User: What surface does this minibinder cover on its target, a putative nucleotidyltransferase from Thermococcaceae?

Target: MNVEDKVVELAKEHFGKNLECVLLFGSRARRTARDDSDYDFLIITKKKVESPEFWKGVFLFETKTGFSIDVIVVDEGSLRPTNPLLWGVLTGYRVLYGEKEWKRLLSKLRRKIRELKPKLVEGASSWEIAQLI

Starting binder: MREEVERELDRFVEEFAGRSEEIRRVAREFADRLRAIIEEAEASGSSRWGLISLPLGRDGRIRRFAIPPDDPELLIEGIRVMARKLRRLAR

Predicted complex (target, then binder):
């Protein structure tokens, strides 16, 4: 079982109905990764949750495989267009689970990002490309 | 054995001693929190896994690490995983 499948499996097992989506981002999503590159995942849940068993599962798989697996878990209410994490994700990601839920969340975020557009365009950066789509 | 874990933590902190202040601080904080989890588990007799939450990376993200307080071999592997993460950030 590869890293992507394992993280989705753990997320479904430990977050259940609270799970909205799982995204891969970073160099692995952009397909620019070296063999020893980190795997970066964003998991979005409906409500804030702590699941020690989820983190135990990630840790055990890291030690078994030797890969570095970085997972960020956020609830929907904590997703803000000004969050630097979101900017990194939007530069390149793949939806591994919950594509319908992600499309809904992305539409909401796009509306909020458009409200911020004039300030960001004046400050020109690579993040402008991610926000215009 | 706990002695082996302490040696691995000492090696871990020393590996990053010549790096930036941010990297040195993260390494020391990880080691201190790991020791605290092990000490607390020994005092209470609990085998309950602990969690370490640290800011890693330039974006200020909080990352979490599950810590087995009573498995020296797994603890050593976990320290090595953390070392790999810090080496990448220190590049």
């Amino acid at each position: 079982m590869n890293v992507e499948d394992k993280v989705v499996e753990l997320a479904k097992e430990h977050f259940g109905k609270n799970l909205e989506c799982v995204l891969l981002f970073g160099s692995r999503a952009r397909r620019t990764a070296r063999d020893d590159s980190d795997y970066d995942f964003l998991i979005i849940t409906k409500k804030k949750v702590e699941s020690p068993e989820f983190w135990k599962g990630v840790f055990l798989f890291e030690t078994k495989t030797g890969f570095s697996i970085d997972v960020i878990v956020v609830d929907e209410g904590s997703l803000r267009p000004t969050n630097p994490l979101l900017w990194g994700v939007l530069t390149g990601y793949r939806v591994l689970y919950g594509e319908k839920e992600w499309k809904r969340l992305l539409s909401k975020l796009r509306r909020k990002i458009r409200e911020l557009k004039p300030k960001l365009v004046e400050g020109a950066s690579s993040w402008e490309i991610a926000q215009l789509i | 054995m706990r002695e082996e874990v302490e040696r691995e933590l000492d090696r871990f902190v020393e590996e990053f001693a010549g790096r930036s202040e941010e990297i040195r601080r993260v390494a020391r904080e990880f080691a201190d929190r790991l020791r605290a989890i092990i000490e607390e588990a020994e005092a209470s007799g609990s085998s309950r896994w602990g969690l370490i939450s640290l800011p890693l990376g330039r974006d200020g993200r909080i990352r979490r690490f599950a810590i087995p307080p009573d498995d020296p071999e797994l603890l050593i592997e976990g320290i090595r995983v953390m070392a790999r993460k810090l080496r990448r950030l220190a590049r």

Reply: It covers a target helix bearing W55, F59 and E62, the neighbouring strand around D70 and I72, and an acidic loop containing D36 and D38. All structures and binding effects here come from computation, not experiment.

User: Binder R61, on the second strand, lies against target F25, I72 and L85. Would you expect R61→A to destabilise the complex?

Reply: No, the complex is predicted to be stabilised, and this design becomes the baseline. Alanine keeps only the contact with target I72, which binder R63 now also touches. Removing a charge from a hydrophobic patch probably helps.

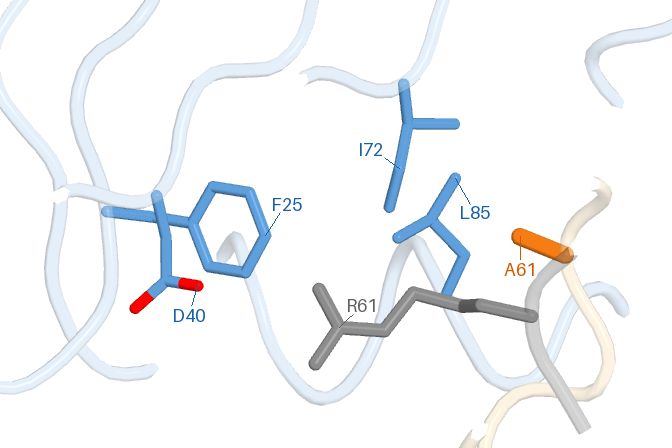
R61→A near target F25, I72 and L85, with the old side chain gray, the new one orange and target residues blue. In every panel, a dashed line is a polar contact in that particular model; only those that persist from model to model count as bonds in the text.

User: Binder D59 touches target L85, binder L74 touches target F59, and binder R88 bonds to the target's D36 backbone and D38. Explain what D59→K/L74→Y/R88→P does to binding.

Reply: It severely impairs predicted binding. The binder can no longer be placed reliably. Proline may disrupt its third helix while removing bonds to the acidic loop, but no single mutation can be blamed.

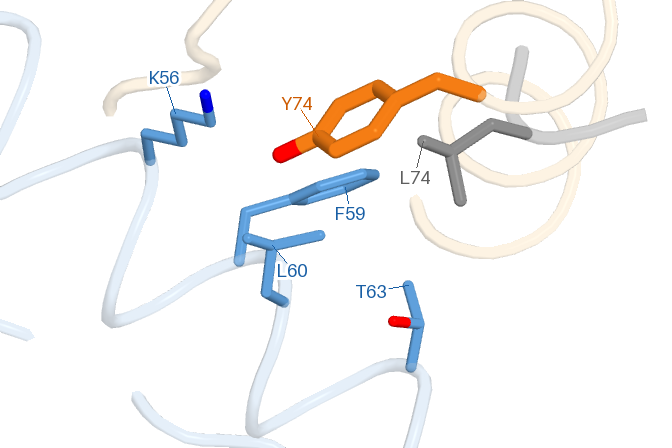
L74→Y with target K56, F59, L60 and T63.

User: Binder P68 sits in a loop against target F59. With P68→Y, does the binder become less sticky?

Reply: Yes, it is predicted to be far less sticky. No trustworthy bound arrangement emerges, so the new contacts are unknown. The loop may need proline's rigidity or lack room for tyrosine.

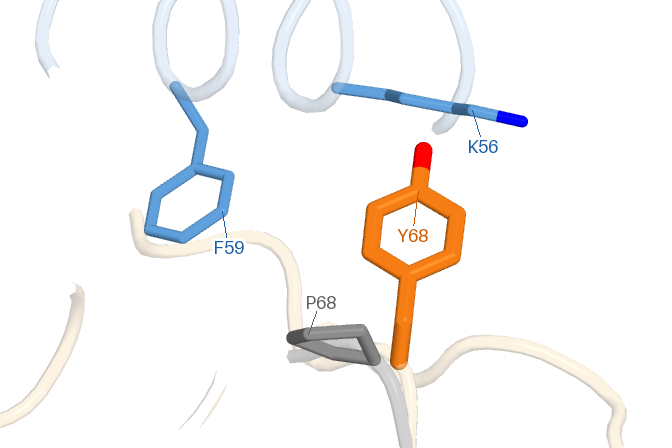
P68→Y laid onto the earlier design's pose, with target K56 and F59.

User: Binder A61 rests on target I72. Does A61→G show enhanced affinity over the baseline?

Reply: No, predicted affinity is diminished. Glycine hardly reaches target I72. Alanine's methyl group seems to supply useful hydrophobic contact without arginine's bulk and charge, and glycine may also loosen the strand.

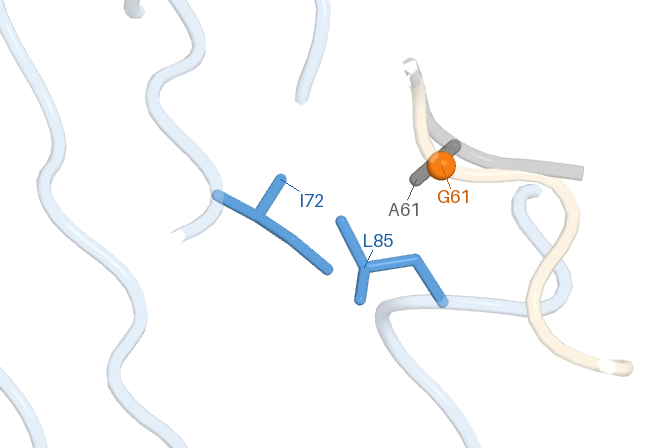
A61→G with target I72 and L85.

User: Binder W49 covers target K56, F59 and L60. Binder R64 and A66 touch target W55, and the arginine pairs with target E50. I'm worried W49→G/R64→K/A66→I might wreck binding. Should I be?

Reply: Yes, binding is predicted to worsen greatly. Lysine keeps the salt bridge and isoleucine reaches target P52, W55 and K56, but glycine makes no lasting contact. Losing tryptophan's broad surface is a plausible cause, though it is not isolated here.

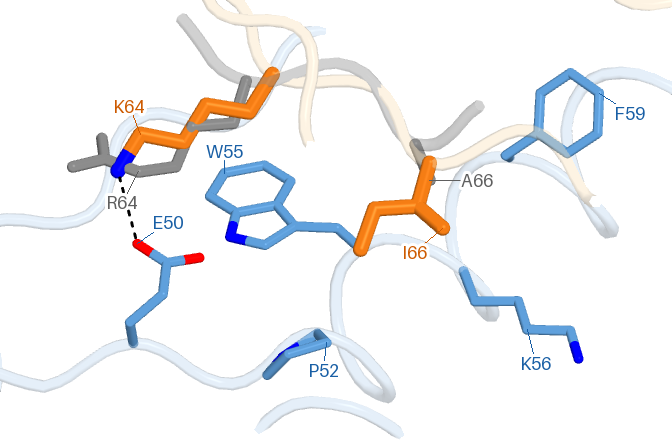
A66→I and R64→K with target E50, P52, W55 and K56.

User: Binder A61 meets target I72, binder A66 meets target W55, and binder R84 grazes target G66. Does A61→V/A66→G/R84→K reduce affinity?

Reply: Yes, it sharply reduces computed affinity. Valine adds contact with target L85 and lysine hydrogen-bonds to the target's G66 backbone, while glycine only brushes target W55 and F59. Lost packing and a floppier strand may outweigh the gains, but the three effects cannot be separated.

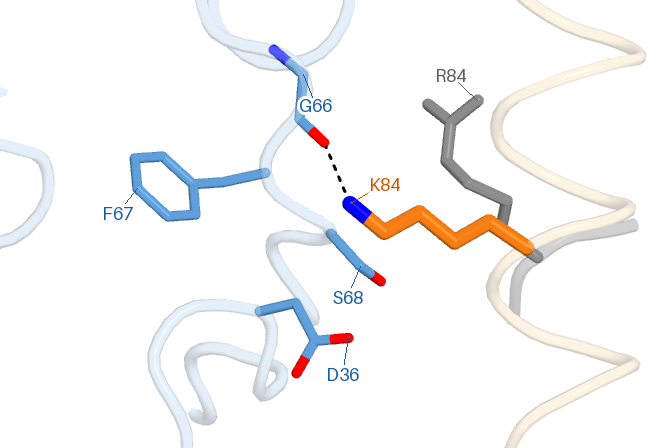
R84→K with target D36, G66, F67 and S68.

User: Binder E77, on the third helix, touches target T63. Would you expect E77→D to destabilise the complex?

Reply: No, predicted stability stays about the same, so the baseline keeps glutamate. Aspartate still reaches target T63, suggesting that either length of acidic side chain serves.

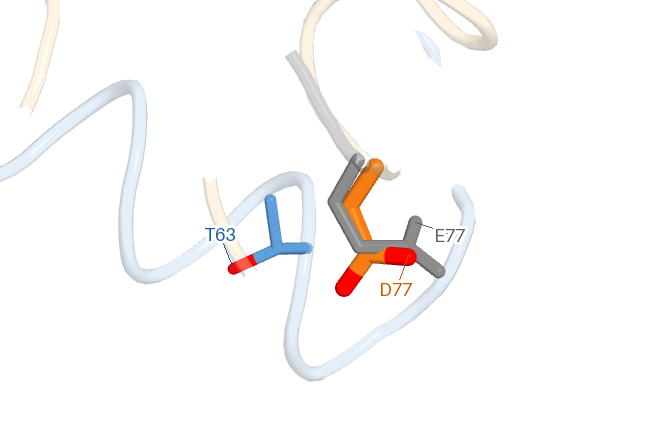
E77→D with target T63.

User: Binder R64, on the second strand, lies along target W55 and forms a salt bridge with target E50. Explain what R64→Y does to binding.

Reply: It enhances predicted binding and joins the baseline. Tyrosine gives up the salt bridge but stays against target W55, where an aromatic ring may fit better than a flexible chain. Elsewhere, binder R88 gains a salt bridge to target D40.

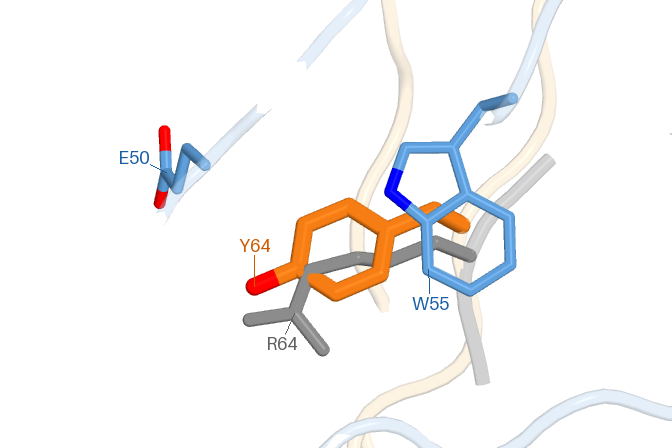
R64→Y with target E50 and W55.

User: Binder V81, on the third helix, only just reaches target E62. With V81→I, does the binder become less sticky?

Reply: No, it is predicted to become stickier, and the mutation is carried forward. Isoleucine settles against target E62, its extra carbon probably filling a small gap.

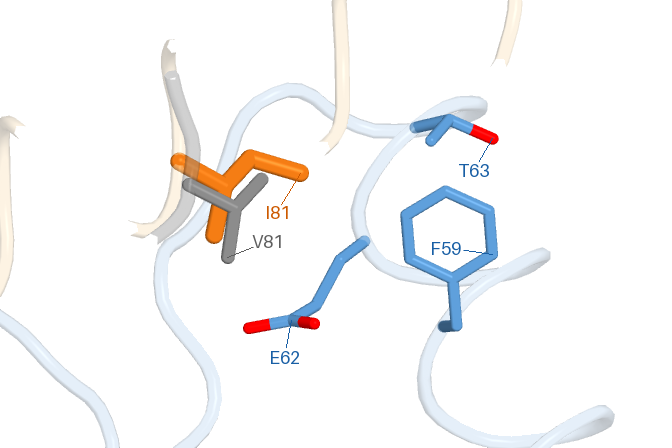
V81→I with target F59, E62 and T63.

User: Binder G78, on the same helix, skims target F59. Does G78→A show enhanced affinity over the baseline?

Reply: No, computed affinity is comparable, and the baseline is unchanged. Alanine makes fuller contact with target F59, while binder R84 loses a hydrogen bond to the target's G66 backbone. The two changes may cancel.

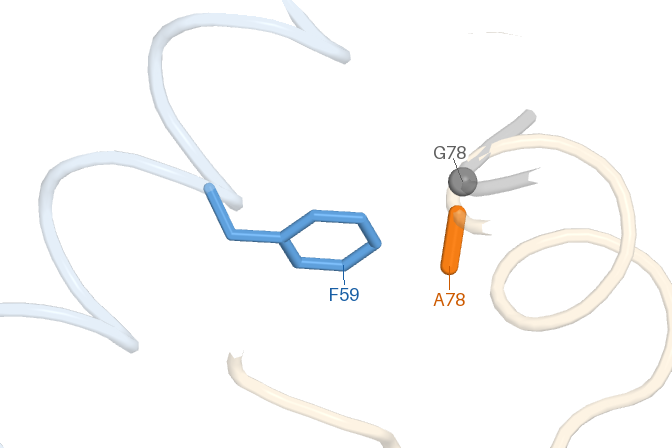
G78→A with target F59.

User: Binder A61 and Y64 touch target I72 and W55 respectively, and binder R84 bonds to the target's G66 backbone. Should I worry that A61→S/Y64→A/R84→M might wreck binding?

Reply: Yes, binding is predicted to be much worse. Serine scarcely meets target I72, alanine offers target W55 less surface, and methionine loses the hydrogen bond. Any of these could contribute.

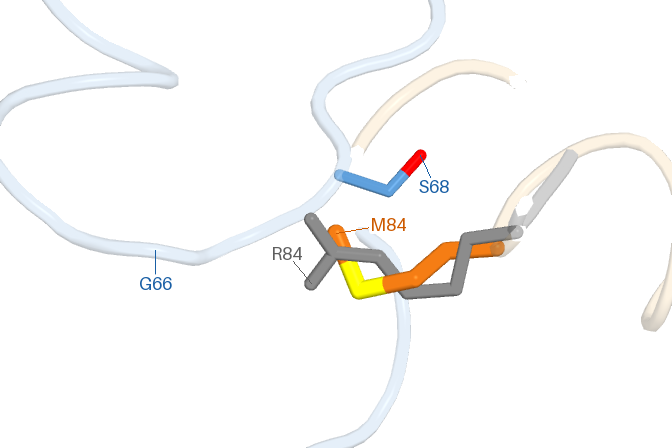
R84→M with target G66 and S68.

User: Binder S47 sits in a loop and makes no consistent contact with the target. Does S47→T reduce affinity?

Reply: No, it leaves predicted affinity about as is, and serine stays. Threonine does not engage the target either, which probably explains why this conservative swap matters little.

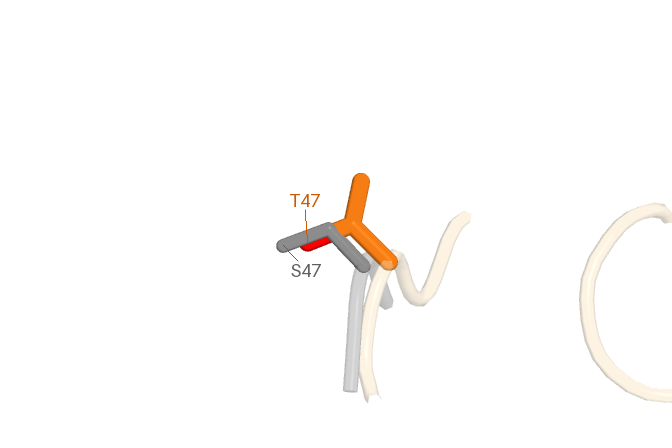
S47→T, with no target residue near enough to draw.

User: Binder R2 is off the interface, binder Y64 rests on target W55, and binder G78 grazes target F59. Would you expect R2→K/Y64→I/G78→Q to destabilise the complex?

Reply: No, modelled stability is about the same, and the baseline stands. Lysine stays off the interface, isoleucine covers target W55, and glutamine meets target F59. Target D70 trades its salt bridge from binder R63 to binder K85, which loses its bond to the target's I69 backbone. Gains and losses may balance.

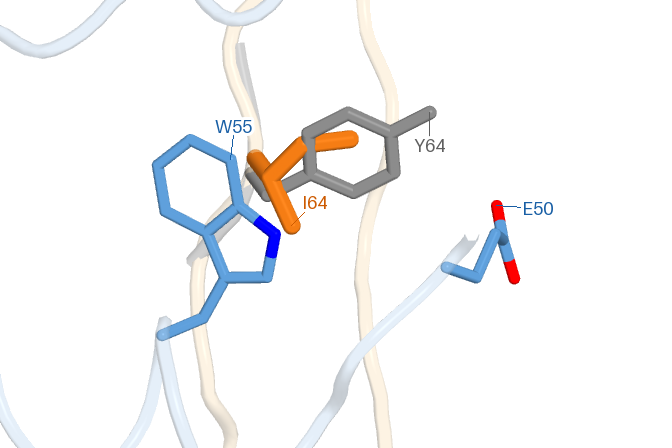
Y64→I with target E50 and W55.

User: Binder K85, on the third helix, forms a salt bridge with target E62 and a hydrogen bond to the target's I69 backbone. Explain what K85→H does to binding.

Reply: It greatly impairs predicted binding. Histidine hydrogen-bonds to target E62 and touches target D70, but the salt bridge and backbone bond are gone. Being shorter and mostly neutral, it probably suits this acidic site poorly.

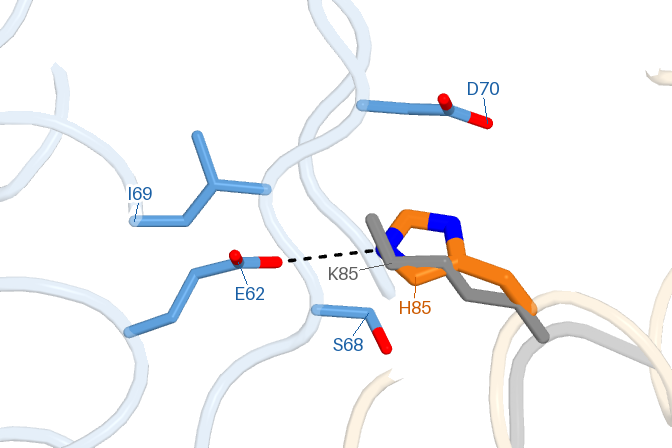
K85→H with target E62, S68, I69 and D70.

User: Binder R63, on the second strand, pairs with target D70 and leans on target I72. With R63→M, does the binder become less sticky?

Reply: Yes, it is expected to be less sticky. Methionine finds no stable partner, and binder D59 and A61 lose touch with target L85 and I72 respectively. Although binder K85 picks up a salt bridge to target D70, arginine seems to help hold this stretch against the target.

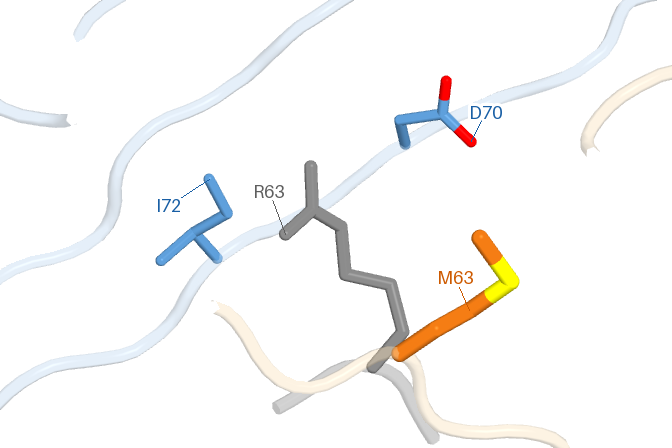
R63→M with target D70 and I72.

User: Binder E14 and V26, in the first and second helices, and R58, in a loop, have no persistent target contacts. Does E14→A/V26→L/R58→P show enhanced affinity over the baseline?

Reply: No, predicted affinity is greatly diminished. None of the new residues engages the target, so direct contacts do not explain it. Binder D59 loses target L85, perhaps because proline reshapes their shared binder loop, but the other mutations could also disturb the fold.

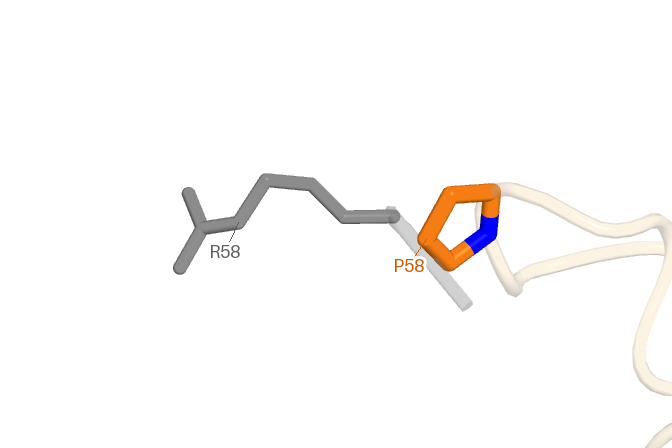
R58→P, with no target residue near enough to draw.

User: Binder I38 and M82, in the second and third helices, make no sustained target contact, and binder G78 skims target F59. I'm worried I38→V/G78→A/M82→F might wreck binding. Should I be?

Reply: No, binding is predicted to improve, and all three mutations enter the baseline. Alanine sits against target F59, while valine and phenylalanine stay off the interface. Since G78→A alone changes little, the gain seems to need at least one of the others, possibly through packing within the binder.

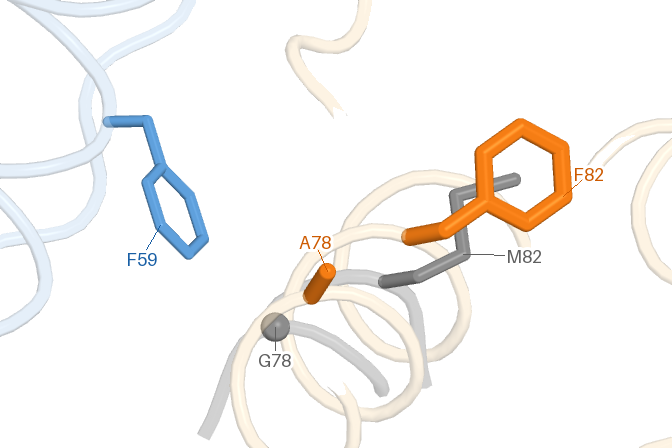
G78→A and M82→F with target F59.

User: Binder P55, on the first strand, has no regular contact with the target. Does P55→R reduce affinity?

Reply: No, computed affinity is essentially unchanged, and proline stays. Arginine finds no lasting partner on the target either, so its charge probably adds little.

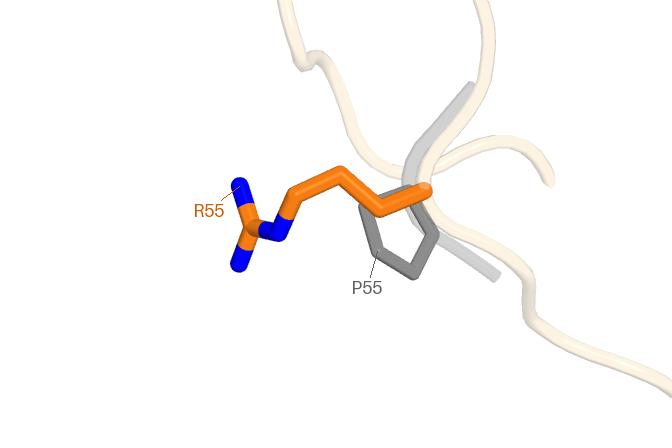
P55→R, with no target residue near enough to draw.

User: Which design comes out best overall?

Reply: The one carrying I38→V/R61→A/R64→Y/G78→A/V81→I/M82→F. Its predicted binding is far better than the starting binder's, and its interface is modelled with confidence.

Final binder: MREEVERELDRFVEEFAGRSEEIRRVAREFADRLRAIVEEAEASGSSRWGLISLPLGRDGAIRYFAIPPDDPELLIEAIRIFARKLRRLAR

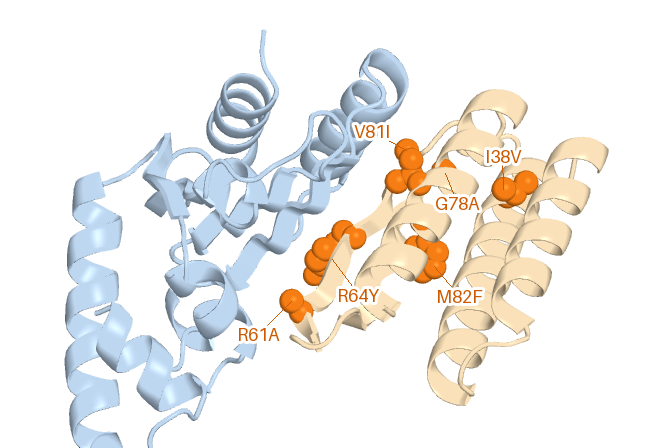
The whole final complex, with the target pale blue, the binder pale orange and side chains that differ from the start as orange spheres.

User: What does this target want from a binder?

Reply: The predictions favor hydrophobic cover over the target helix. Binder L51, Y64 and A66 surround target W55, while binder W49, P68, L74, A78 and I81 gather around target F59. Tyrosine is preferred to arginine at binder position 64, where isoleucine may also serve, and isoleucine is preferred to valine at 81. At binder position 61, facing target I72, small nonpolar alanine does better than arginine or glycine.

They also favor long, positive side chains opposite the acidic surface: binder R63 at target D70, binder K85 at target E62, and binder R84 and R88 around target D38.

In the binder, the predictions argue against histidine at 85, methionine at 63 and tyrosine at 68. Glycine at 49 or 66 and proline at 58 or 88 also look worth avoiding, though that evidence comes only from designs with several mutations.